# Side-chain swaps in a minibinder against the LOXL4 SRCR domain

The target is a scavenger receptor cysteine-rich (SRCR) domain of human lysyl oxidase homolog 4 (LOXL4). Its binding site combines a helix bearing aliphatic side chains with loops that present arginines, asparagines and aromatic residues.

Target sequence: VRLRSGAQVGEGRVEVLMNRQWGTVCDHRWNLISASVVCRQLGFGSAREALFGARLGQGLGPIHLSEVRCRGYERTLSDCPALEGSQNGCQHENDAAVRCN

Starting sequence of the 77-residue minibinder: MSREEKKLQRIMDDVEEFTSLAEAAKDPTIRRMLVASIRAYLRAARRLLRIGKSSARMKRKFAGQIREGTRRLKAVA

Here is the predicted structure of the unmutated complex.
Amino acid sequence: VRLRSGAQVGEGRVEVLMNRQWGTVCDHRWNLISASVVCRQLGFGSAREALFGARLGQGLGPIHLSEVRCRGYERTLSDCPALEGSQNGCQHENDAAVRCN
Amino acid sequence: MSREEKKLQRIMDDVEEFTSLAEAAKDPTIRRMLVASIRAYLRAARRLLRIGKSSARMKRKFAGQIREGTRRLKAVA
């Protein structure tokens, strides 16, 4: 996982590497629990904000994950319950982002 | 529905799911994270309703949903 287009370290659009390609995460169901998994995975501790509506910009690759519903204990975002690919009309205007602590 | 109305509806659908999860949550840390997200989503919904060009009927519907979401948030927070 990586953060792109943030103003500072520890913030950005969430991107995941799947099928040898960086892609984005749909913001439907995106909340602070899932944001916290990303921040912890990257070594930033907890999340300050879960951002939706492409607040930190739209990505260009595929949309890799939709309806991410992390429980909070997962070590990686990829371990969270989710659907693969773009689902339910999700587009890059729905790219999820985080701000970590 | 217009593009703006669809966006608002998706936000309110997420508010409903997060609220149900928060009402059922036993772990206070999980509940606090859900509450924070609900607050952020309601803030975004109110902004979209104020600035957006939804019909008067749809504005009344969303305003009602936002009021109910706010009431449930206060009860769970």

Two binder helices face this site. The first lies against the target's loops around Arg29, while the second spans target Ile33 and Phe52. All structures are computed, and every statement about binding comes from a prediction rather than a measurement. Each mutant is built from, and compared with, the best design so far, called the parent sequence.

## 1. Asp14 to Leu

The predicted consequence of swapping Asp14 to Leu, in the first helix, is greatly weakened binding. The aspartate lies against target Arg29, pairs with its charge and hydrogen-bonds to its backbone. A leucine side chain can make neither polar interaction, which may explain why the mutant cannot be reliably placed on the target.

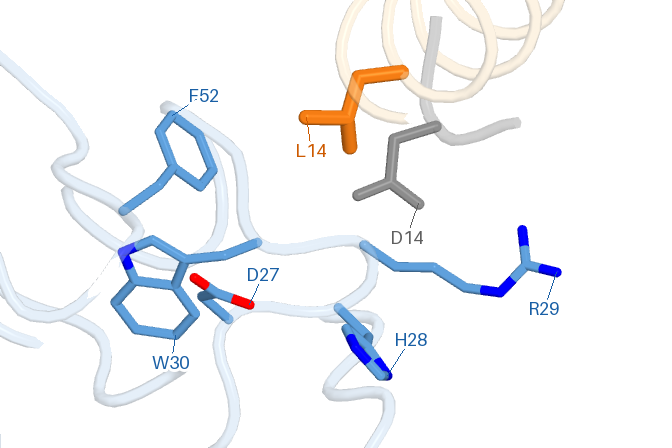
Binder Asp14 to Leu, with the old side chain gray, the new one orange, and target Asp27, His28, Arg29, Trp30 and Phe52 blue. Each close-up shows one of several predicted models, with close polar atoms joined by dashes; the text follows the consensus of the predictions, so the two can differ.

## 2. Arg10 to Leu

With Arg10 to Leu installed in the first helix, the binder is expected to prove far inferior. The arginine donates a hydrogen bond to the backbone of target Asn88. Leucine is shorter and has no side-chain donor, so it probably releases this anchor, although the mutant's binding mode is uncertain.

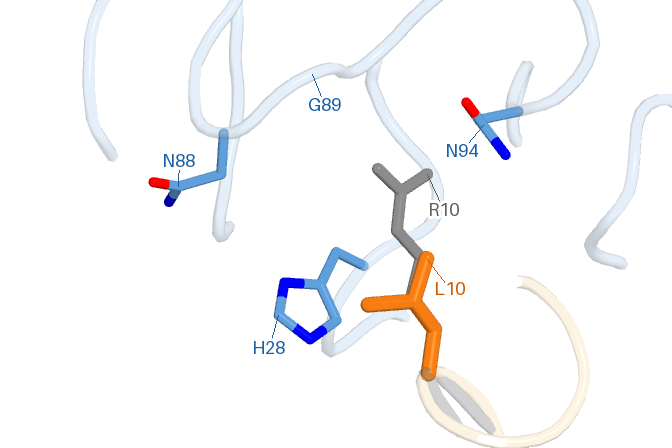
Arg10 to Leu, overlaid on the parent's pose near target His28, Asn88 and Gly89.

## 3. Phe18 to Thr

Our model suggests that Phe18 to Thr, also in the first helix, severely hinders recognition of the target. The phenyl ring rests on target Arg29 and Asn31, whereas threonine keeps no consistent contact. Its short, branched side chain seems unable to reach the loop.

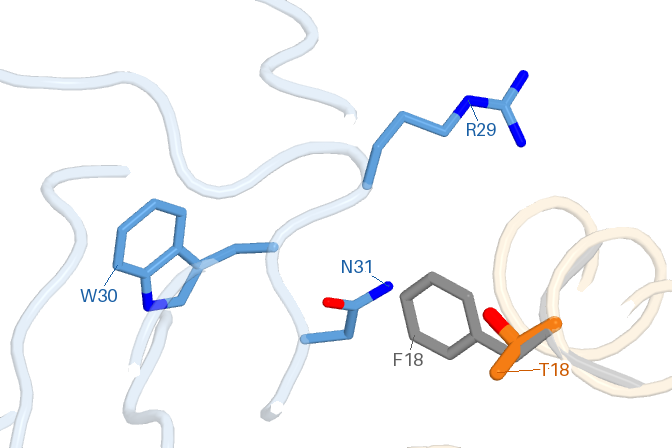
Phe18 to Thr beside target Arg29, Trp30 and Asn31.

## 4. Arg10 to Thr, Ser37 to His and Tyr41 to Leu

Swapping Arg10 to Thr, Ser37 to His and Tyr41 to Leu sharply weakens predicted binding. In the parent's second helix, Ser37 and Tyr41 hydrogen-bond to the backbone of target Leu32 and Trp30, respectively. Both bonds are put at risk, along with the link to target Asn88. No dependable complex emerges, and the loss cannot be assigned to one swap.

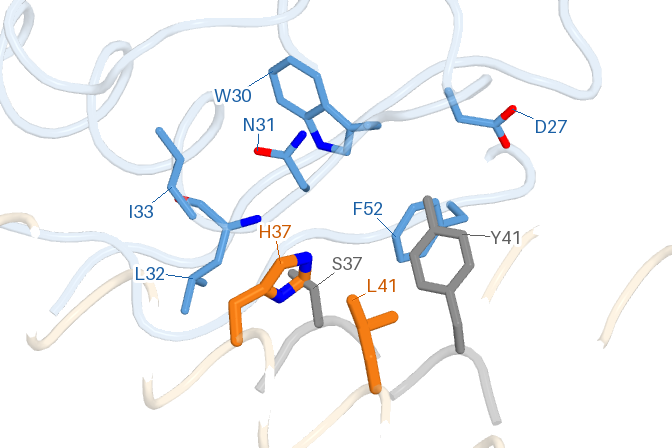
Ser37 to His and Tyr41 to Leu near target Trp30, Asn31, Leu32 and Phe52.

## 5. Arg10 to Gln, Leu34 to Tyr and Ser37 to Asn

With Arg10 to Gln, Leu34 to Tyr and Ser37 to Asn installed, the mutant is predicted to bind much less well. Leu34, in the second helix, makes a hydrophobic contact with target Ile33. Tyrosine and asparagine might crowd this face, and glutamine might fall short of target Asn88, but the docking is too uncertain to distinguish these possibilities.

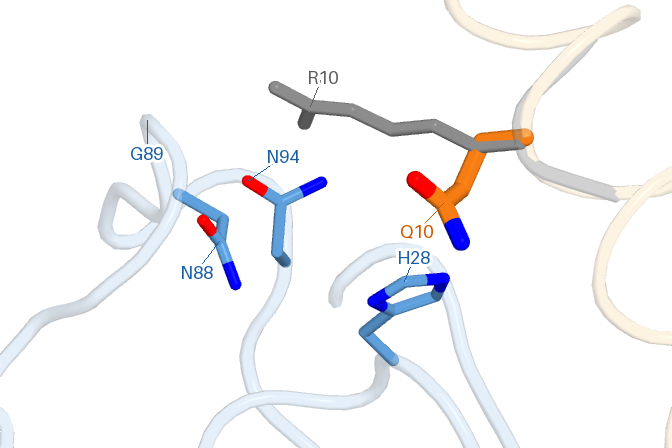
Arg10 to Gln, overlaid on the parent's pose beside target His28, Asn88 and Gly89.

## 6. Arg10 to Met, Leu34 to Phe and Ala40 to Met

Our model suggests that Arg10 to Met, Leu34 to Phe and Ala40 to Met together strongly impair recognition. Ala40, in the second helix, only grazes target Phe52, so a longer side chain could in principle add packing. The mutant finds no convincing orientation, however, and removal of the donor at binder position 10 could mask whatever the other swaps do.

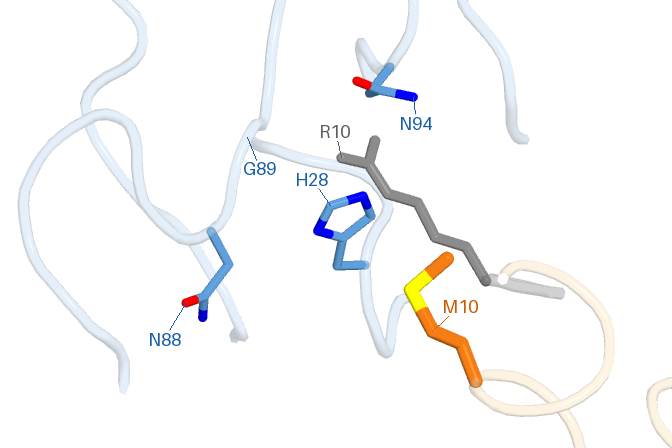
Arg10 to Met near target His28, Asn88, Gly89 and Asn94.

## 7. Asp14 to Gln

The computed consequence of Asp14 to Gln is weaker binding. Glutamine keeps the hydrogen bond to the backbone of target Arg29 but gives up the salt bridge and packing. The penalty is smaller than with leucine, which suggests that hydrogen bonding has value here even without a charge.

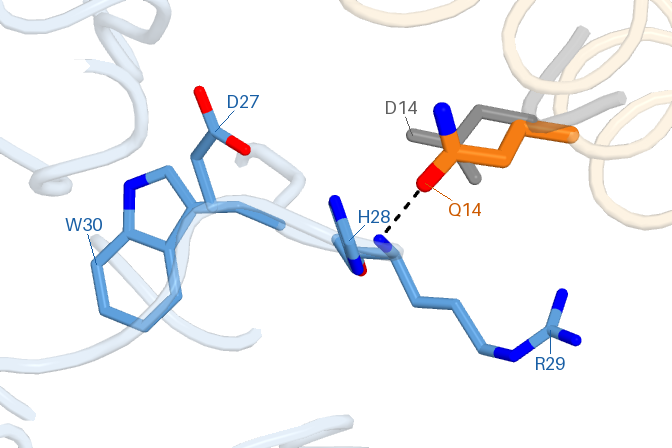
Asp14 to Gln beside target Asp27, His28, Arg29 and Trp30.

## 8. Glu17 to Tyr, Phe18 to Leu and Tyr41 to Asp

Carrying Glu17 to Tyr, Phe18 to Leu and Tyr41 to Asp, the binder is expected to be far poorer. Glu17, in the first helix, forms salt bridges with target Arg29 and Arg69. The mutant removes that charge along with the rings that cover target Asn31 and Phe52. Any of these losses could contribute, and its position on the target is unresolved.

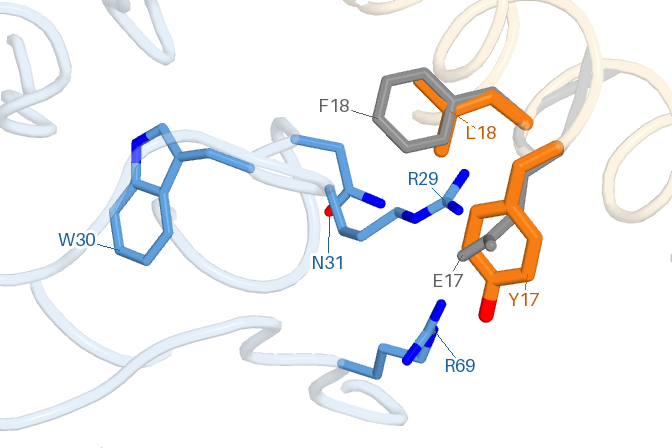
Glu17 to Tyr and Phe18 to Leu, overlaid on the parent's pose near target Arg29, Asn31 and Arg69.

## 9. Ile30 to Val

Our model suggests that Ile30 to Val, in the second helix, hinders recognition. The isoleucine sits against target Ile33, while valine, one carbon smaller, merely brushes target Ile33 and Arg71. This hydrophobic contact appears to depend on reach.

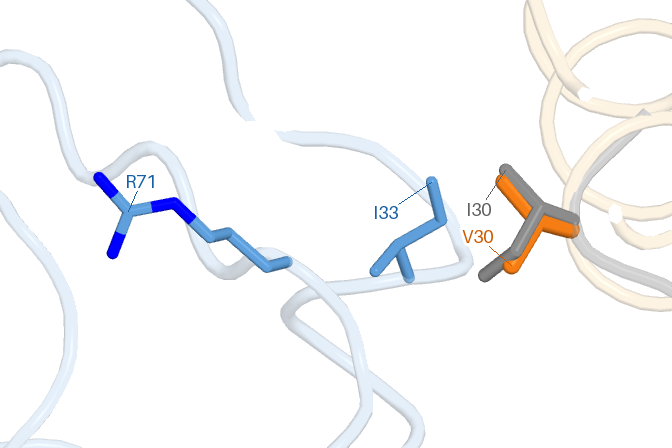
Ile30 to Val beside target Ile33 and Arg71.

## 10. Phe18 to Asn

Swapping Phe18 to Asn leaves predicted binding about the same. A hydrogen bond to target Asn31 replaces the ring's packing, and binder Ile30 loses its contact with target Ile33. The new bond plausibly offsets these losses, as threonine could not. With no clear gain, the starting design remains the parent sequence.

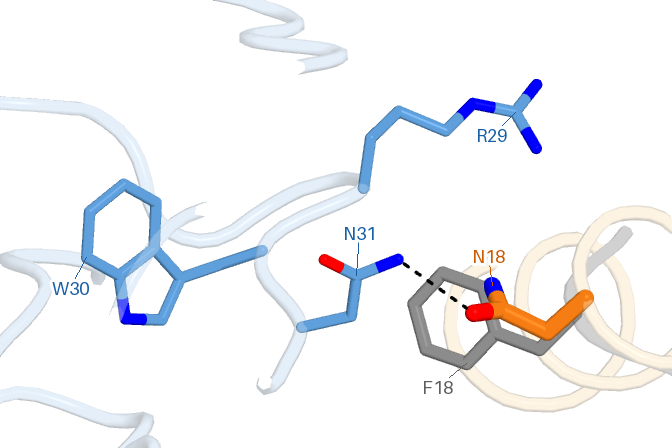
Phe18 to Asn beside target Arg29, Trp30 and Asn31.

## 11. Phe18 to Trp

With Phe18 to Trp installed, the binder is predicted to prove markedly inferior. The larger indole retains packing against target Arg29 and Asn31 and extends it to Trp30. These contacts do not explain the decline.

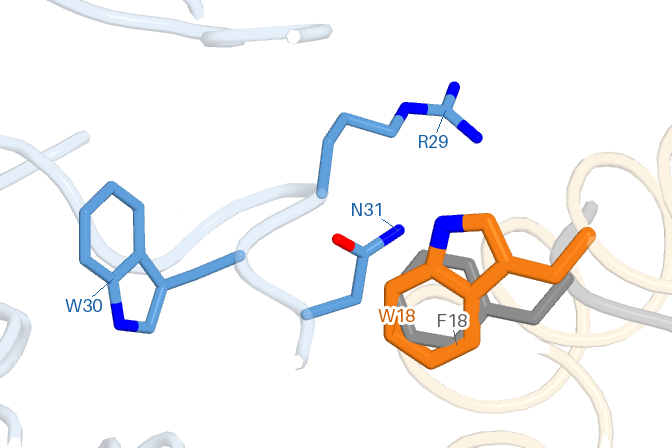
Phe18 to Trp beside target Arg29, Trp30 and Asn31.

## 12. Glu17 to Leu

Our model suggests that Glu17 to Leu greatly hinders recognition. Leucine still lies against target Arg29, but the salt bridges to target Arg29 and Arg69 disappear, and binder Asp14 loses its own bridge to Arg29. Packing alone seems a poor substitute for charge pairing at this basic patch.

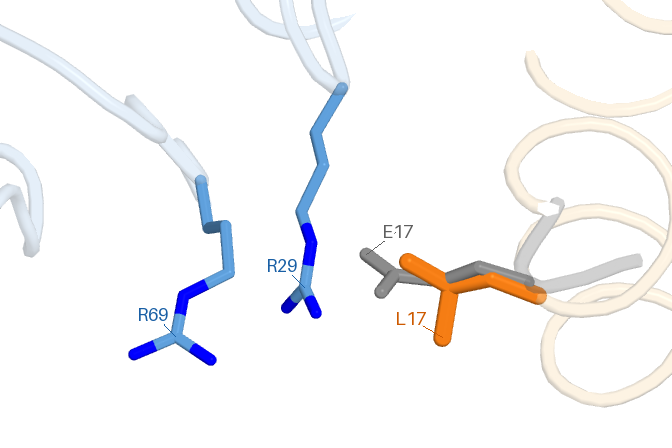
Glu17 to Leu near target Arg29 and Arg69.

## 13. Arg10 to His, Glu17 to Trp and Ile30 to Leu

The predicted consequence of Arg10 to His, Glu17 to Trp and Ile30 to Leu is much weaker binding. The swaps alter the partners of target Asn88, the arginine pair and Ile33, leaving no trustworthy arrangement of the complex. Losing the glutamate is a plausible contributor, given mutant 12, but its effect is not isolated here.

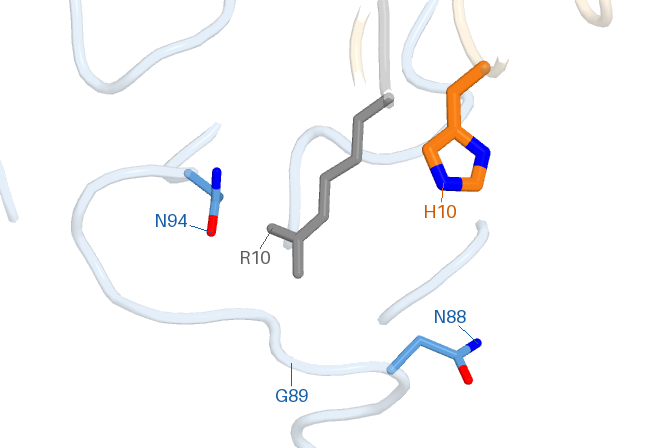
Arg10 to His beside target Asn88, Gly89 and Asn94.

## 14. Ala44 to Ile

With Ala44 to Ile in the second helix, the binder is expected to be inferior. Alanine fits against target Phe52, yet the larger isoleucine makes only glancing contact, and binder Ile30 loses its packing with target Ile33. The branched side chain may shift the helix away from the surface.

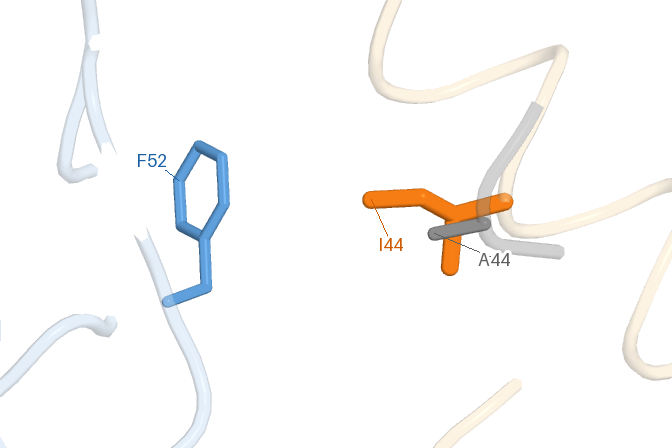
Ala44 to Ile beside target Phe52.

## 15. Ser37 to Tyr

Our model suggests that Ser37 to Tyr severely impairs recognition. Serine tucks against target Asn31 while hydrogen-bonding to the backbone of Leu32. Tyrosine also carries a hydroxyl, but at the end of a bulky ring that probably cannot fit there. The mutant has no well-defined placement to confirm this.

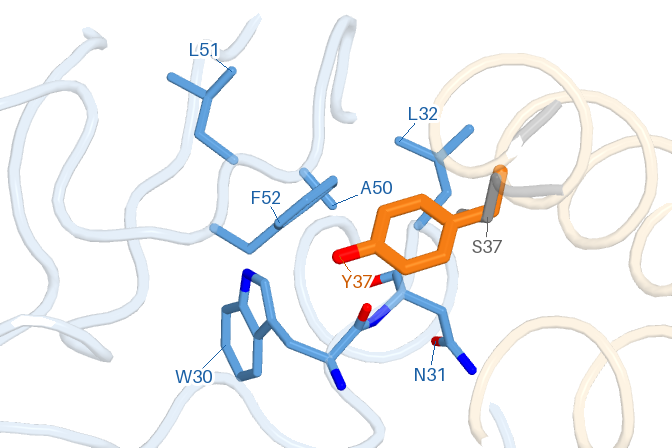
Ser37 to Tyr, overlaid on the parent's pose near target Trp30, Asn31, Leu32 and Phe52.

## 16. Lys7 to Arg, Asp14 to Ser and Tyr41 to Arg

The predicted consequence of Lys7 to Arg, Asp14 to Ser and Tyr41 to Arg is strengthened binding. Arg41 preserves the tyrosine's contacts with target Trp30 and Phe52 and adds a hydrogen bond to the backbone of Asp27, as suits a long side chain with several donors. Ser14 keeps only the backbone bond to target Arg29, while Arg7, in the first helix, makes no lasting contact, like the lysine before it. Binder Arg10 also gains a bond to the backbone of target Gly89.

The added hydrogen bonds may outweigh the lost salt bridge, although no single swap can be credited. All three are carried into the new parent sequence.

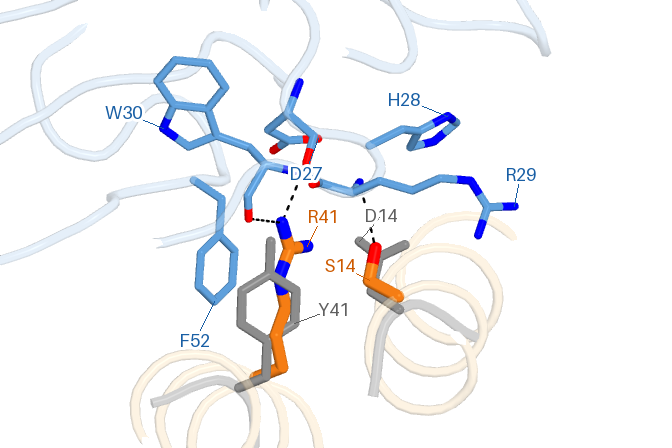
Tyr41 to Arg and Asp14 to Ser near target Asp27, Arg29, Trp30 and Phe52.

## 17. Arg3 to Pro, Glu17 to Asp and Phe18 to Lys

With Arg3 to Pro, Glu17 to Asp and Phe18 to Lys installed, the binder is expected to fall far below its new parent. Arg3 hardly reaches target Glu93, but proline could disturb the start of the first helix. Aspartate may be too short to bridge target Arg29 and Arg69, and lysine brings a like charge near them. Without a reliable complex, these remain conjectures.

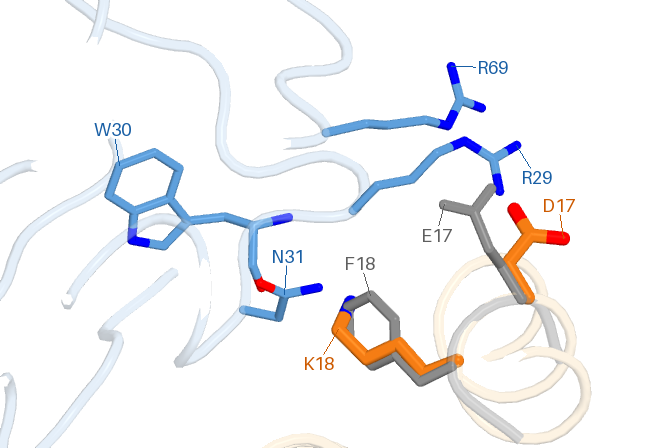
Phe18 to Lys and Glu17 to Asp, overlaid on the parent's pose near target Arg29, Asn31 and Arg69.

## 18. Phe18 to Trp

Our model suggests that Phe18 to Trp, made in the current parent sequence, enhances recognition. The indole again covers target Arg29, Trp30 and Asn31. The backbone of binder Asp13 gains a hydrogen bond to target Arg29, while binder Arg10 and Ser14 lose their bonds to target Gly89 and Arg29, respectively.

The same swap is strongly unfavorable in mutant 11, so its value depends on the three swaps adopted since. Perhaps Ser14 or Arg41 lets the interface accommodate the larger ring. The tryptophan is retained.

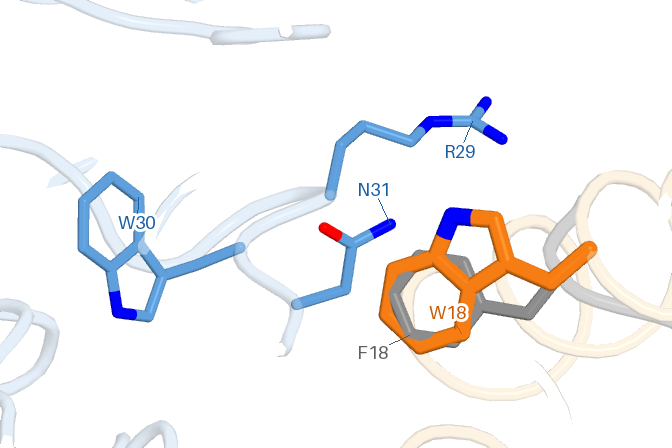
Phe18 to Trp near target Arg29, Trp30 and Asn31.

## What the target wants from a binder

Mutant 18 is the best design overall, with a confidently modelled interface and better predicted binding than the start. It carries Lys7 to Arg, Asp14 to Ser, Phe18 to Trp and Tyr41 to Arg.

Final sequence: MSREEKRLQRIMDSVEEWTSLAEAAKDPTIRRMLVASIRARLRAARRLLRIGKSSARMKRKFAGQIREGTRRLKAVA

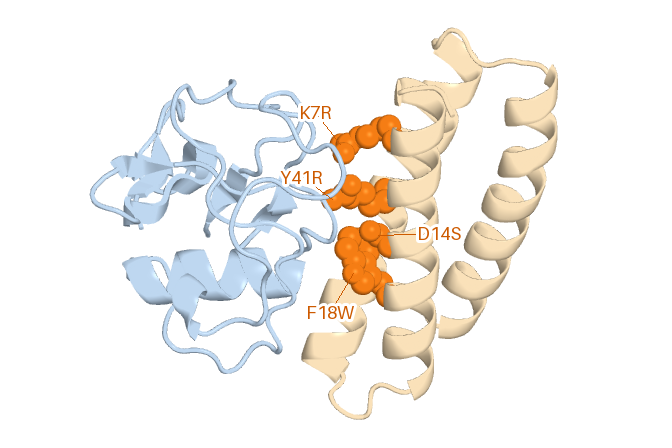
The final complex, with the target pale blue, the binder pale orange and the side chains that differ from the start as orange spheres.

On the binder's first helix, the predictions favor a long donor, Arg10, for the backbone of target Asn88, and an acidic Glu17 for target Arg29 and Arg69. Position 18 appears to need contact with target Asn31, through a ring or a hydrogen bond, with tryptophan favored only in the design carrying Arg7, Ser14 and Arg41. Position 14 suits a small polar residue, whose charge is dispensable in that setting.

On the second helix, the favored designs keep hydrophobic Ile30, Met33 and Leu34 around target Ile33, although the latter two are not tested individually. They place a small Ser37 at the backbone of target Leu32, Ala44 against target Phe52, and Arg41 within reach of the backbone of target Asp27 and Trp30. The predictions argue against replacing the polar side chains at binder positions 10, 14 and 17 with hydrophobic ones, shortening position 30, or adding bulk at positions 37 and 44.